Mutations in a nanobody against a lactoylglutathione lyase family enzyme, variant by variant

The target is a catechol 2,3-dioxygenase-like lactoylglutathione lyase family enzyme from Betaproteobacteria (possibly one domain of it).

Target sequence: MNPLSASSVTCMLPVKDLDRARRFYEDALGLEPLGAKPDGKFIYRCGGTELALFPKPEGTKAEHTAVSFRVDHISESVAALKKRGVRFADYDFPGLKTVEHVCVLGSEKAAWFEDPEGNILCLHEDIA

Starting nanobody, numbered sequentially along the chain: EVQLVESGGGLVQAGGSLRLSCVASGINIGKSALAWYRQPPGNERDWVATIFRDIASIADSVKGRFTVSRDNAKNTLYLQMNSLEPEDTATYYCWDYKNKIWGQGTLVTVSS

This is the structural model for those sequences.
């Protein structure tokens, strides 16, 4: 019995300024808007899932990756998003080093950035 | 003033476990990039683990046996060491990448 194995997931992200956030997710990330819900959330289609922005005046205090987008060719995705104004983080610690913004972490490649609301976002590509 | 204080070292039999602690003051450990290093007798310091945000990296030589974690409420970094081997004998240090500060170290001795 697998109660939720066939269920879709909606990712919930707090935002301070919904208009500013929408410009980022729509213009920089290119997500397809699905519209507002009655409770004030704004929904995007993202592959087989949904991403919801909800107003929260204090924003996020999370210090972890909130959402990671799976991509087939991470270096191409990084290049495309940079052209649209996304700024990627770079790290140079033992065990956490980026080359052209991409870090290899065991079975995946990853690249990190933030939305204007302080949510930590990631692209990942599965290696194996 | 940033200070890092390691503890939890000691003498342990091979196959045993220890948990090291690094209590930080003057920084917010939840926002910091921190590491564990170890210095075997007569050798240079070797990287053991790094933690930053939700990312934890462990050196290949101890992968599967050591884990790094933290408790933000206690402002403390941990190194859980399992299945200890005599080759793990070293002084263990925590390191703050931003301020470039070492702790004073805690000695781990693994007997056969």
């Amino acid at each position: 019995m697998n109660p939720l194995s066939a269920s879709s997931v909606t990712c919930m992200l707090p935002v301070k300024d919904l208009d500013r956030a929408r410009r980022f997710y729509e213009d920089a990330l290119g997500l397809e808007p699905l519209g507002a819900k009655p409770d004030g959330k704004f929904i995007y289609r993202c592959g087989g899932t949904e991403l919801a922005l909800f107003p929260k005046p204090e924003g996020t205090k999370a210090e972890h990756t909130a959402v990671s987008f799976r991509v087939d060719h991470i270096s191409e995705s990084v290049a495309a998003l940079k052209k649209r104004g996304v700024r990627f983080a770079d790290y140079d610690f033992p065990g956490l080093k980026t080359v052209e913004h991409v870090c290899v972490l065991g079975s995946e490649k990853a690249a990190w950035f933030e939305d204007p609301e302080g949510n930590i976002l990631c692209l990942h590509e599965d290696i194996a | 003033e940033v200070q890092l204080v390691e503890s939890g070292g000691g003498l342990v039999q091979a196959g045993g476990s220890l948990r090291l602690s690094c209590v930080a003051s003057g920084i917010n450990i939840g926002k910091s990039a921190l590491a564990w290093y170890r210095q075997p007798p007569g050798n240079e310091r070797d990287w053991v683990a790094t933690i930053f945000r939700d990312i934890a990296s462990i050196a290949d030589s101890v992968k599967g046996r050591f884990t790094v974690s933290r408790d933000n409420a206690k402002n403390t970094l941990y190194l859980q060491m399992n299945s200890l081997e005599p080759e793990d004998t070293a002084t263990y240090y925590c390191w703050d990448y931003k301020n470039k500060i070492w702790g004073q170290g805690t000695l781990v001795t693994v007997s056969s």

All structures and all binding effects described here were computed by a structure prediction model; none was measured in a laboratory.

1. The first variant carried Y97F, a mutation in CDR3 of the starting design, which was the first incumbent (the best design so far). With Y97F in place, the target was predicted to be engaged better than by the incumbent. Y97 had packed against F93 and P94, two neighboring residues in a target loop, and F97 packed against the same pair. The only chemical difference is the tyrosine's hydroxyl, which had no hydrogen bond to the target in the model. A likely reason for the gain is that this greasy spot suits a plain aromatic ring better than one carrying a polar group. Y97F was carried forward.

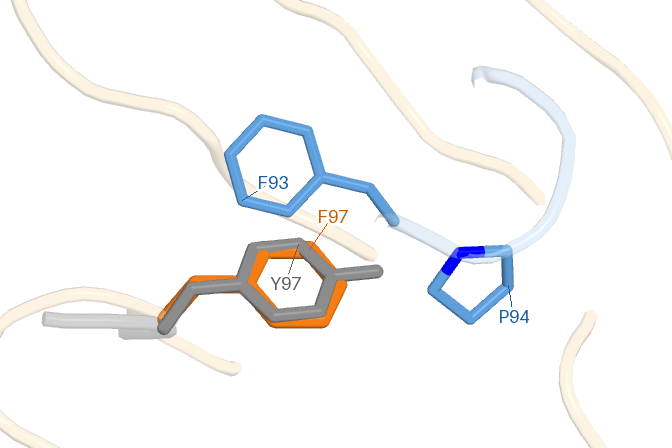
Close-up of Y97F with target residues F93 and P94; the old side chain is gray, the new one orange and the target's residues blue. Throughout, dashed lines are the polar contacts of just the one model drawn; the discussion ignores those that don't recur across predictions.

2. The next variant paired G30K in CDR1 with F52L in CDR2. When both were introduced into the incumbent, predicted binding to the target improved. G30 had made only marginal contact with the target's E63, while K30 packed against it, placing a positive charge beside a negative one. L52 kept the contacts F52 had made with Y91 and L96, using a smaller, non-aromatic side chain. There was a cost, since the binder's R53 lost its salt bridge with the target's E114. The lysine's charge probably helped, but the two mutations were not separated, so neither can claim the gain. Both were kept, and the incumbent now had K30, L52 and F97.

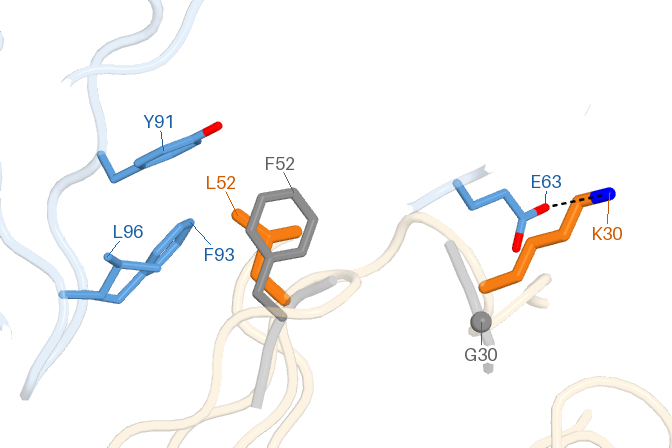
Close-up of F52L and G30K with target residues E63, Y91, F93 and L96.

3. R53V, in CDR2, was tried alone. Looking at R53V, the predicted binding verdict was unfavorable. In the incumbent, R53 packed against E63 and I120 and hydrogen-bonded to Y91. V53 was left with only glancing contact with E63, H64 and I120, and the hydrogen bond was gone. Valine is short and uncharged, so it probably can't replace what a long, positively charged side chain does next to the acidic E63. The incumbent kept R53.

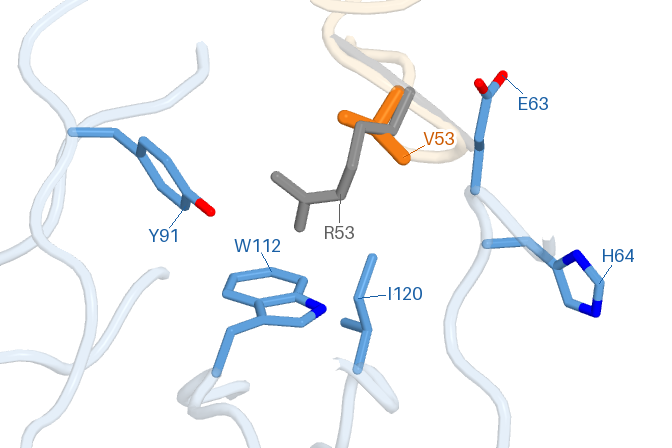
Close-up of R53V with target residues E63, H64, Y91, W112 and I120.

4. This variant combined two conservative CDR2 mutations, I55L and S57T. In terms of predicted binding, the pair was neither a gain nor a loss relative to the incumbent. L55 packed against L96 and W112 just as I55 had. T57 kept both the hydrogen bond to the backbone of G95 and the packing against that glycine. Each swap preserved the character of the side chain, greasy for greasy and hydroxyl for hydroxyl, which probably explains why so little changed. The incumbent stayed as it was, with I55 and S57.

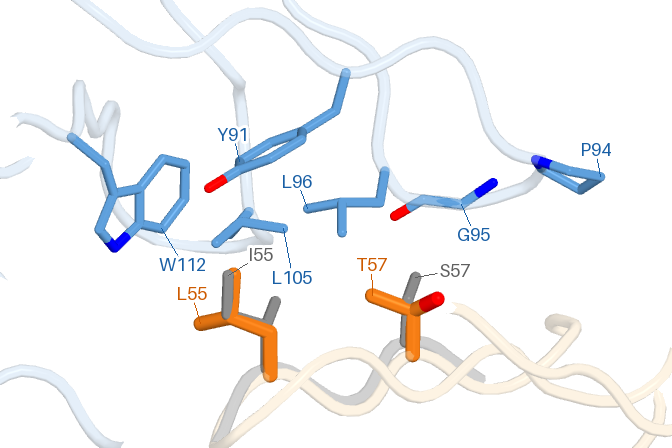
Close-up of I55L and S57T with target residues Y91, P94, G95, L96, L105 and W112.

5. Here K30Y in CDR1 came together with I55Y in CDR2. Should K30Y and I55Y be adopted, the target was predicted to be held far more weakly. On paper Y30 looked busy: it packed against E63 and H64 and hydrogen-bonded to the backbone of E63 and T65. It did, however, give up the lysine's positive charge beside E63. Y55 still packed against W112, but it exchanged L96 for L105. Tyrosine is much bulkier than isoleucine and may simply be too large for this spot, though the pair doesn't show which mutation did the harm. Neither was kept.

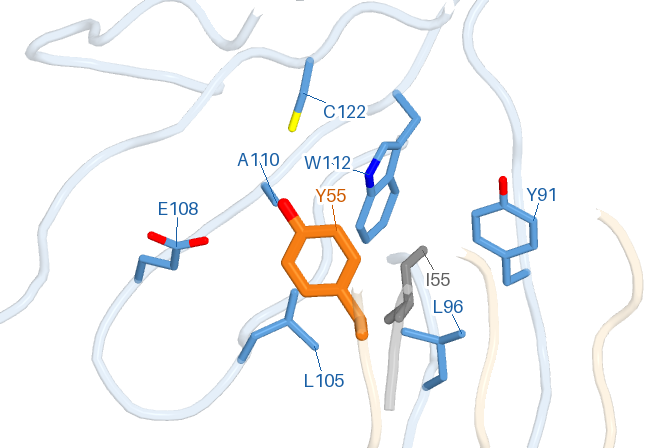
Close-up of I55Y with target residues Y91, L96, L105, E108, A110, W112 and C122.

6. Two neighbors in CDR2 changed at once in this variant, L52N and R53A. It was predicted likely to bind the target far less avidly than the incumbent. L52 had packed against Y91 and L96; N52 lost both and touched F93 instead. A53 kept only a faint contact with E63, without the arginine's hydrogen bond to Y91 or its packing against I120. The binder's I55 picked up a contact with Y91, which evidently didn't compensate. A polar side chain replaced a greasy one while a charged one was cut to a stub, so both changes plausibly hurt, in unknown proportion. L52 and R53 stayed.

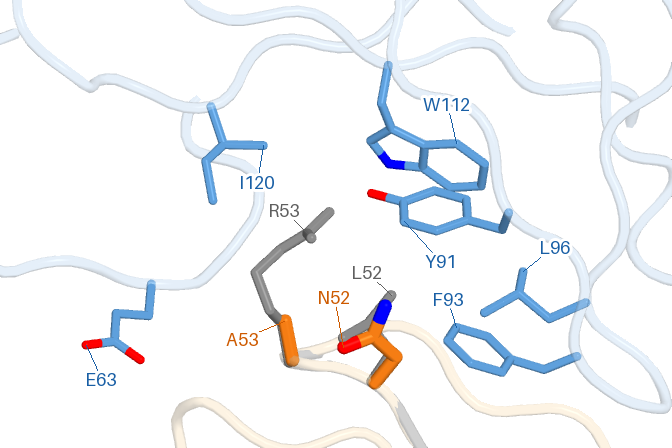
Close-up of L52N and R53A with target residues E63, Y91, F93, L96, W112 and I120.

7. R53L was next, paired with D54G, also in CDR2. With R53L and D54G in place, the target was predicted to be engaged far worse than by the incumbent. L53 found greasy company in Y91, W112 and I120, but lost the hydrogen bond to Y91 and the contact with E63. D54 had packed against H64 and hydrogen-bonded to both the backbone and the side chain of T65. G54, with no side chain, kept only slight contact with E63 and H64. Nearby, L52 gained F93 while I55 lost L96. Losing the polar contacts of two residues at once is the likely problem, and the blame can't be divided between them. The incumbent was unchanged.

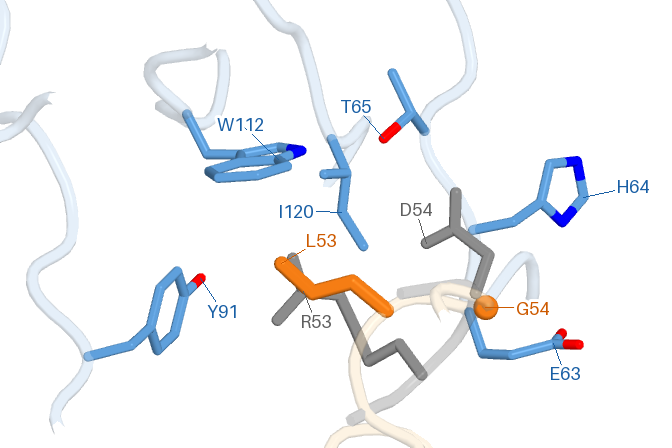
Close-up of R53L and D54G with target residues E63, H64, T65, Y91, W112 and I120.

8. L52G tested position 52 by itself. When L52G was introduced into the incumbent, predicted binding to the target declined sharply. L52 had packed against Y91 and L96, and G52 made no steady contact with the target at all. The binder's R53 shifted too, regaining a salt bridge with E114 but losing its packing against I120. Since this was a single mutation, the large drop can be assigned to it: the greasy side chain at 52 appears to matter a great deal, and the recovered salt bridge was no substitute. L52 stayed.

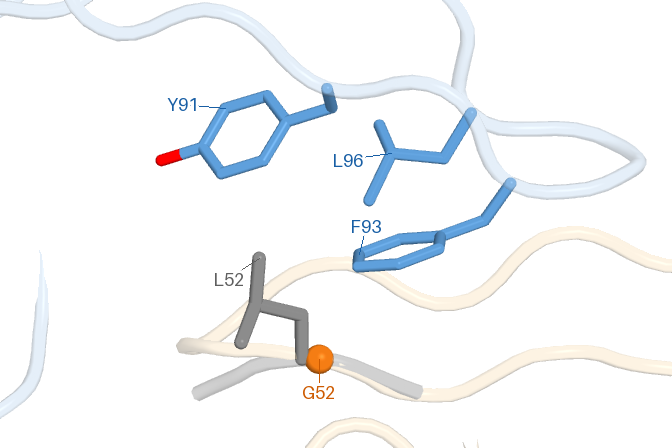
Close-up of L52G with target residues Y91, F93 and L96.

9. K30Y returned, this time alongside D54M. Looking at K30Y and D54M, the predicted binding verdict was strongly unfavorable. Y30 packed against E63 and hydrogen-bonded to its backbone, but again without a positive charge. M54 packed against H64 and T65, yet both of the aspartate's hydrogen bonds to T65 disappeared. R53 also lost its hydrogen bond to Y91. Methionine is greasy and can't stand in for a charged, hydrogen-bonding aspartate, which is probably a large part of the loss, though K30Y may have contributed. Neither mutation was kept.

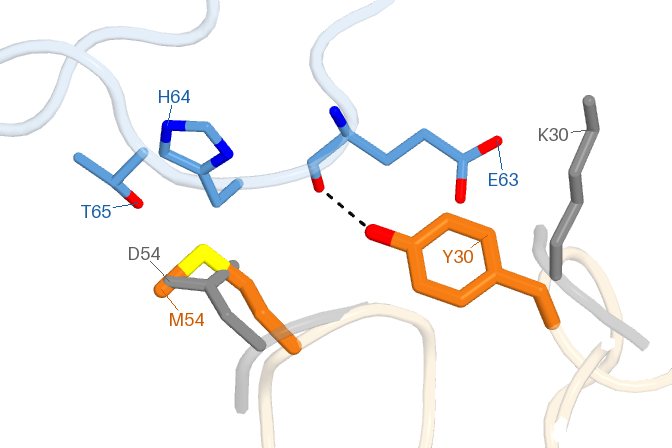
Close-up of D54M and K30Y with target residues E63, H64 and T65.

10. D54N is about as small a change as position 54 allows. In terms of predicted binding, D54N was a step backward from the incumbent. The contacts don't show why: N54 still packed against H64 and still hydrogen-bonded to the backbone and side chain of T65. What did change was the charge, because asparagine is the neutral counterpart of aspartate. The inference is that the negative charge strengthens these contacts in a way a contact list doesn't capture. D54 stayed.

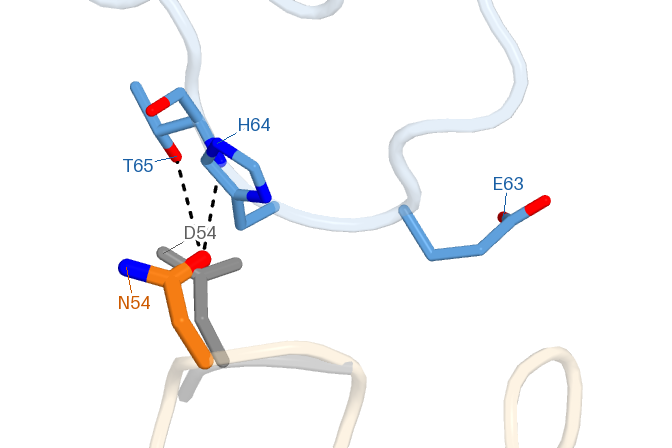
Close-up of D54N with target residues E63, H64 and T65.

11. The same D54N was then combined with A33S in CDR1. Should A33S and D54N be adopted, the target was predicted to be held far more weakly. S33 packed against F93 just as A33 had. N54 kept its contact with H64 and its hydrogen bond to the backbone of T65, but lost the one to the T65 side chain. D54N alone had cost less than this, so A33S probably added to the damage, perhaps by placing a polar hydroxyl against the aromatic F93. The incumbent kept A33 and D54.

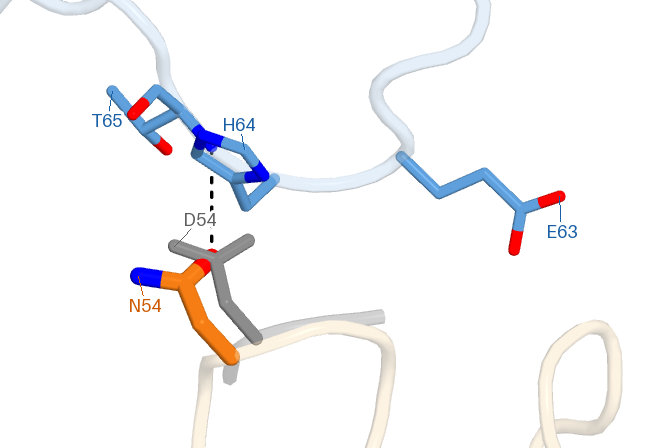
Close-up of D54N, from the variant that also carried A33S, with target residues E63, H64 and T65.

12. This variant joined R53K in CDR2 to F97L in CDR3. It was predicted likely to bind the target far less avidly than the incumbent. K53 kept the positive charge but held only I120, losing both E63 and the hydrogen bond to Y91. L97 still packed against F93 but let go of P94. So charge alone doesn't seem to make a lysine equivalent to R53, and a non-aromatic side chain covered less of the F93 and P94 patch. Which loss weighed more is unknown. R53 and F97 stayed.

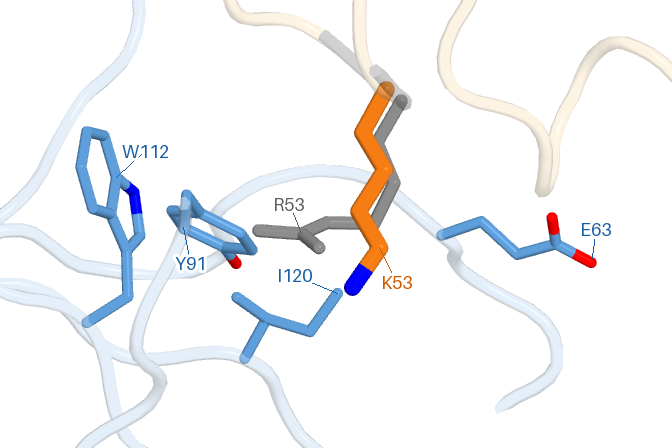
Close-up of R53K with target residues E63, Y91, W112 and I120.

13. L52K was combined with D54N. With L52K and D54N in place, the target was predicted to be engaged far worse than by the incumbent. K52 still packed against Y91 and L96, while N54 kept H64 but lost both hydrogen bonds to T65. R53 regained its salt bridge with E114 and gave up its hydrogen bond to Y91. D54N alone had been less costly, so L52K probably made things worse, plausibly because a charged side chain sits poorly among greasy neighbors. Both mutations were dropped.

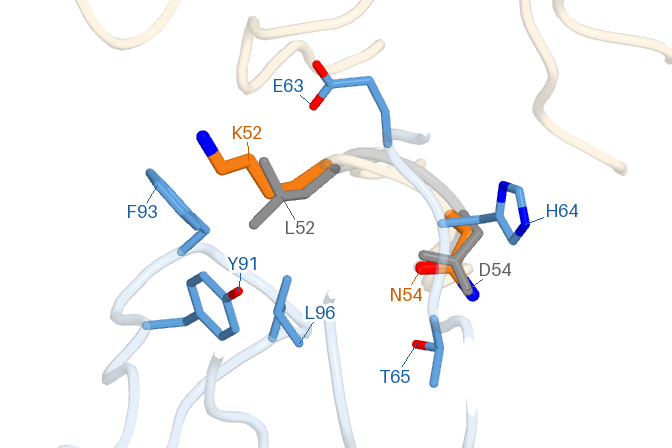
Close-up of D54N and L52K with target residues E63, H64, T65, Y91, F93 and L96.

14. L52M was tried together with F97Y, which restores the starting residue in CDR3. When the two were introduced into the incumbent, predicted binding to the target declined sharply. The contacts offer no explanation: M52 still packed against Y91 and L96, and Y97 still packed against F93 and P94. The return of the tyrosine hydroxyl fits the first variant, where removing it helped. How much L52M added can't be read from the pair. L52 and F97 stayed.

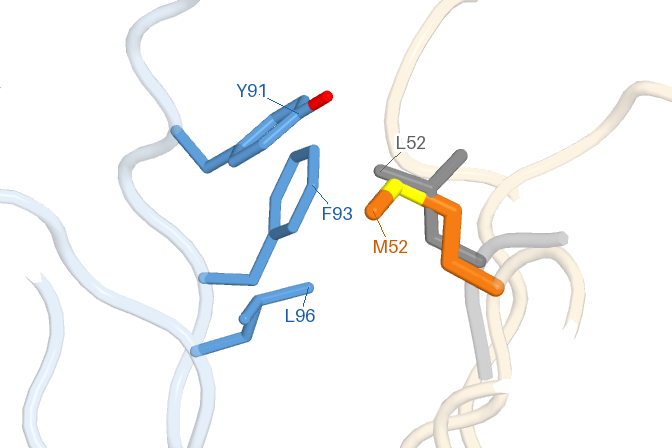
Close-up of L52M with target residues Y91, F93 and L96.

15. Attention moved to CDR1 with K31G and S32N. Looking at K31G and S32N, the predicted binding verdict was favorable. Neither K31 nor S32 had steady contact with the target in the incumbent, and neither did G31 or N32. K31 had packed against E63 in the starting design, but K30 now filled that role. Any benefit is therefore presumably indirect, perhaps through the shape of the loop, and the contacts don't settle it or say which mutation mattered. Both were carried forward.

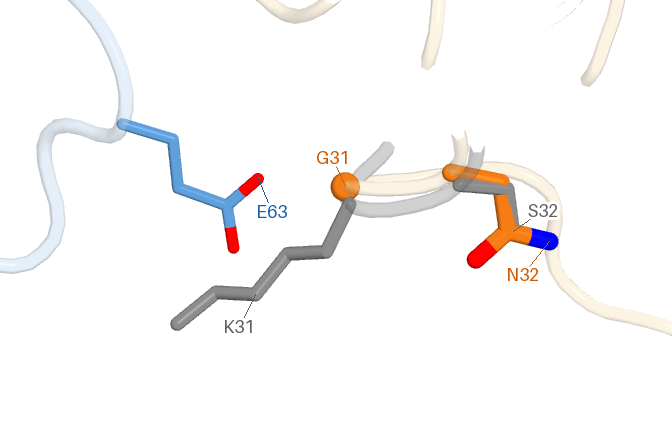
Close-up of K31G and S32N with target residue E63.

16. R53Y and D54Q changed two adjacent CDR2 residues. In terms of predicted binding, the pair was a large step backward from the incumbent. Y53 still packed against E63 and I120 but lost the hydrogen bond to Y91. Q54 kept every contact D54 had made, with H64 and with the backbone and side chain of T65. As with D54N, the negative charge was gone, and this time the positive charge at 53 went with it. Losing both charges is a plausible cause, though the pair can't apportion it. The incumbent stood.

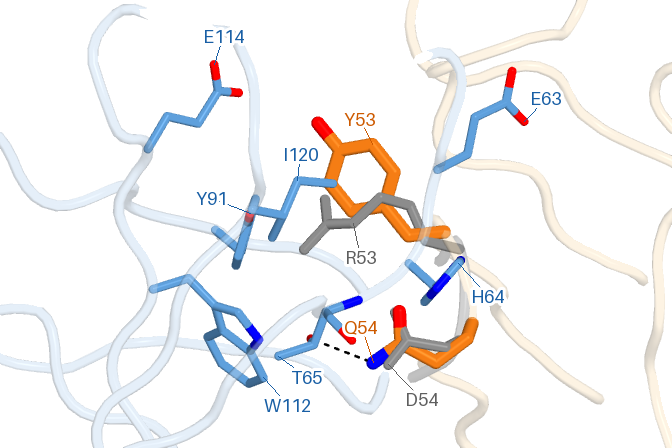
Close-up of R53Y and D54Q with target residues E63, H64, T65, Y91, W112, E114 and I120.

The overall best design was therefore the one from variant 15, carrying G30K, K31G, S32N, F52L and Y97F. It was predicted to bind far better than the starting nanobody.

Best design: EVQLVESGGGLVQAGGSLRLSCVASGINIKGNALAWYRQPPGNERDWVATILRDIASIADSVKGRFTVSRDNAKNTLYLQMNSLEPEDTATYYCWDFKNKIWGQGTLVTVSS

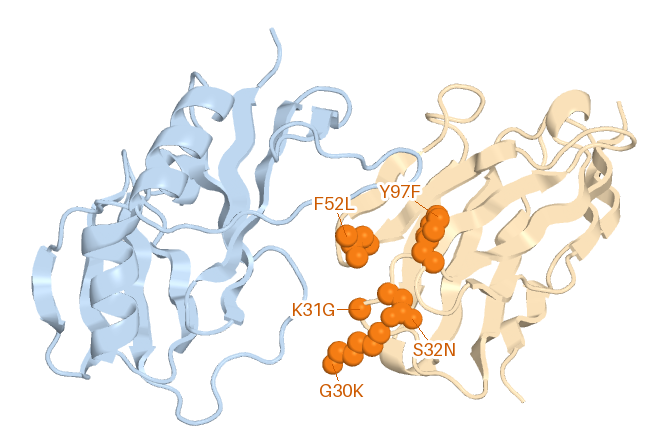
The whole final complex, with the target in pale blue, the binder in pale orange and the side chains that differ from the start as orange spheres.

What does this target want from a binder? The predictions favor a greasy center with charged, hydrogen-bonding residues beside it.

Position 52 should be greasy and compact. Leucine served best, glycine alone was very costly, and asparagine, lysine and methionine all appeared in variants that fell far behind, though always with a second mutation. Position 97, facing F93 and P94, favors phenylalanine; tyrosine was weaker, and leucine appeared only in a losing pair. Position 55, against L96 and W112, wants a mid-sized greasy residue: leucine was tolerated, while tyrosine is suspect.

Position 53 favors arginine, which reaches E63, Y91 and I120 together. Valine alone was worse, and every replacement tried there lost the hydrogen bond to Y91. Position 54 favors aspartate, whose negative charge seems to count beyond its visible contacts with H64 and T65, since even asparagine cost something. Lysine at 30 suits the acidic E63, but its share of the credit is unproven.

A33, next to F93, is probably best left small and nonpolar. S57 can apparently become threonine without harm. W47 and T50, which contact P94 and G95, were never varied, so their importance is only inferred. The main things to avoid are polar or missing side chains at 52, and neutral ones at 53 and 54. A full set of contacts is no guarantee either: several variants kept theirs and were still predicted to bind worse.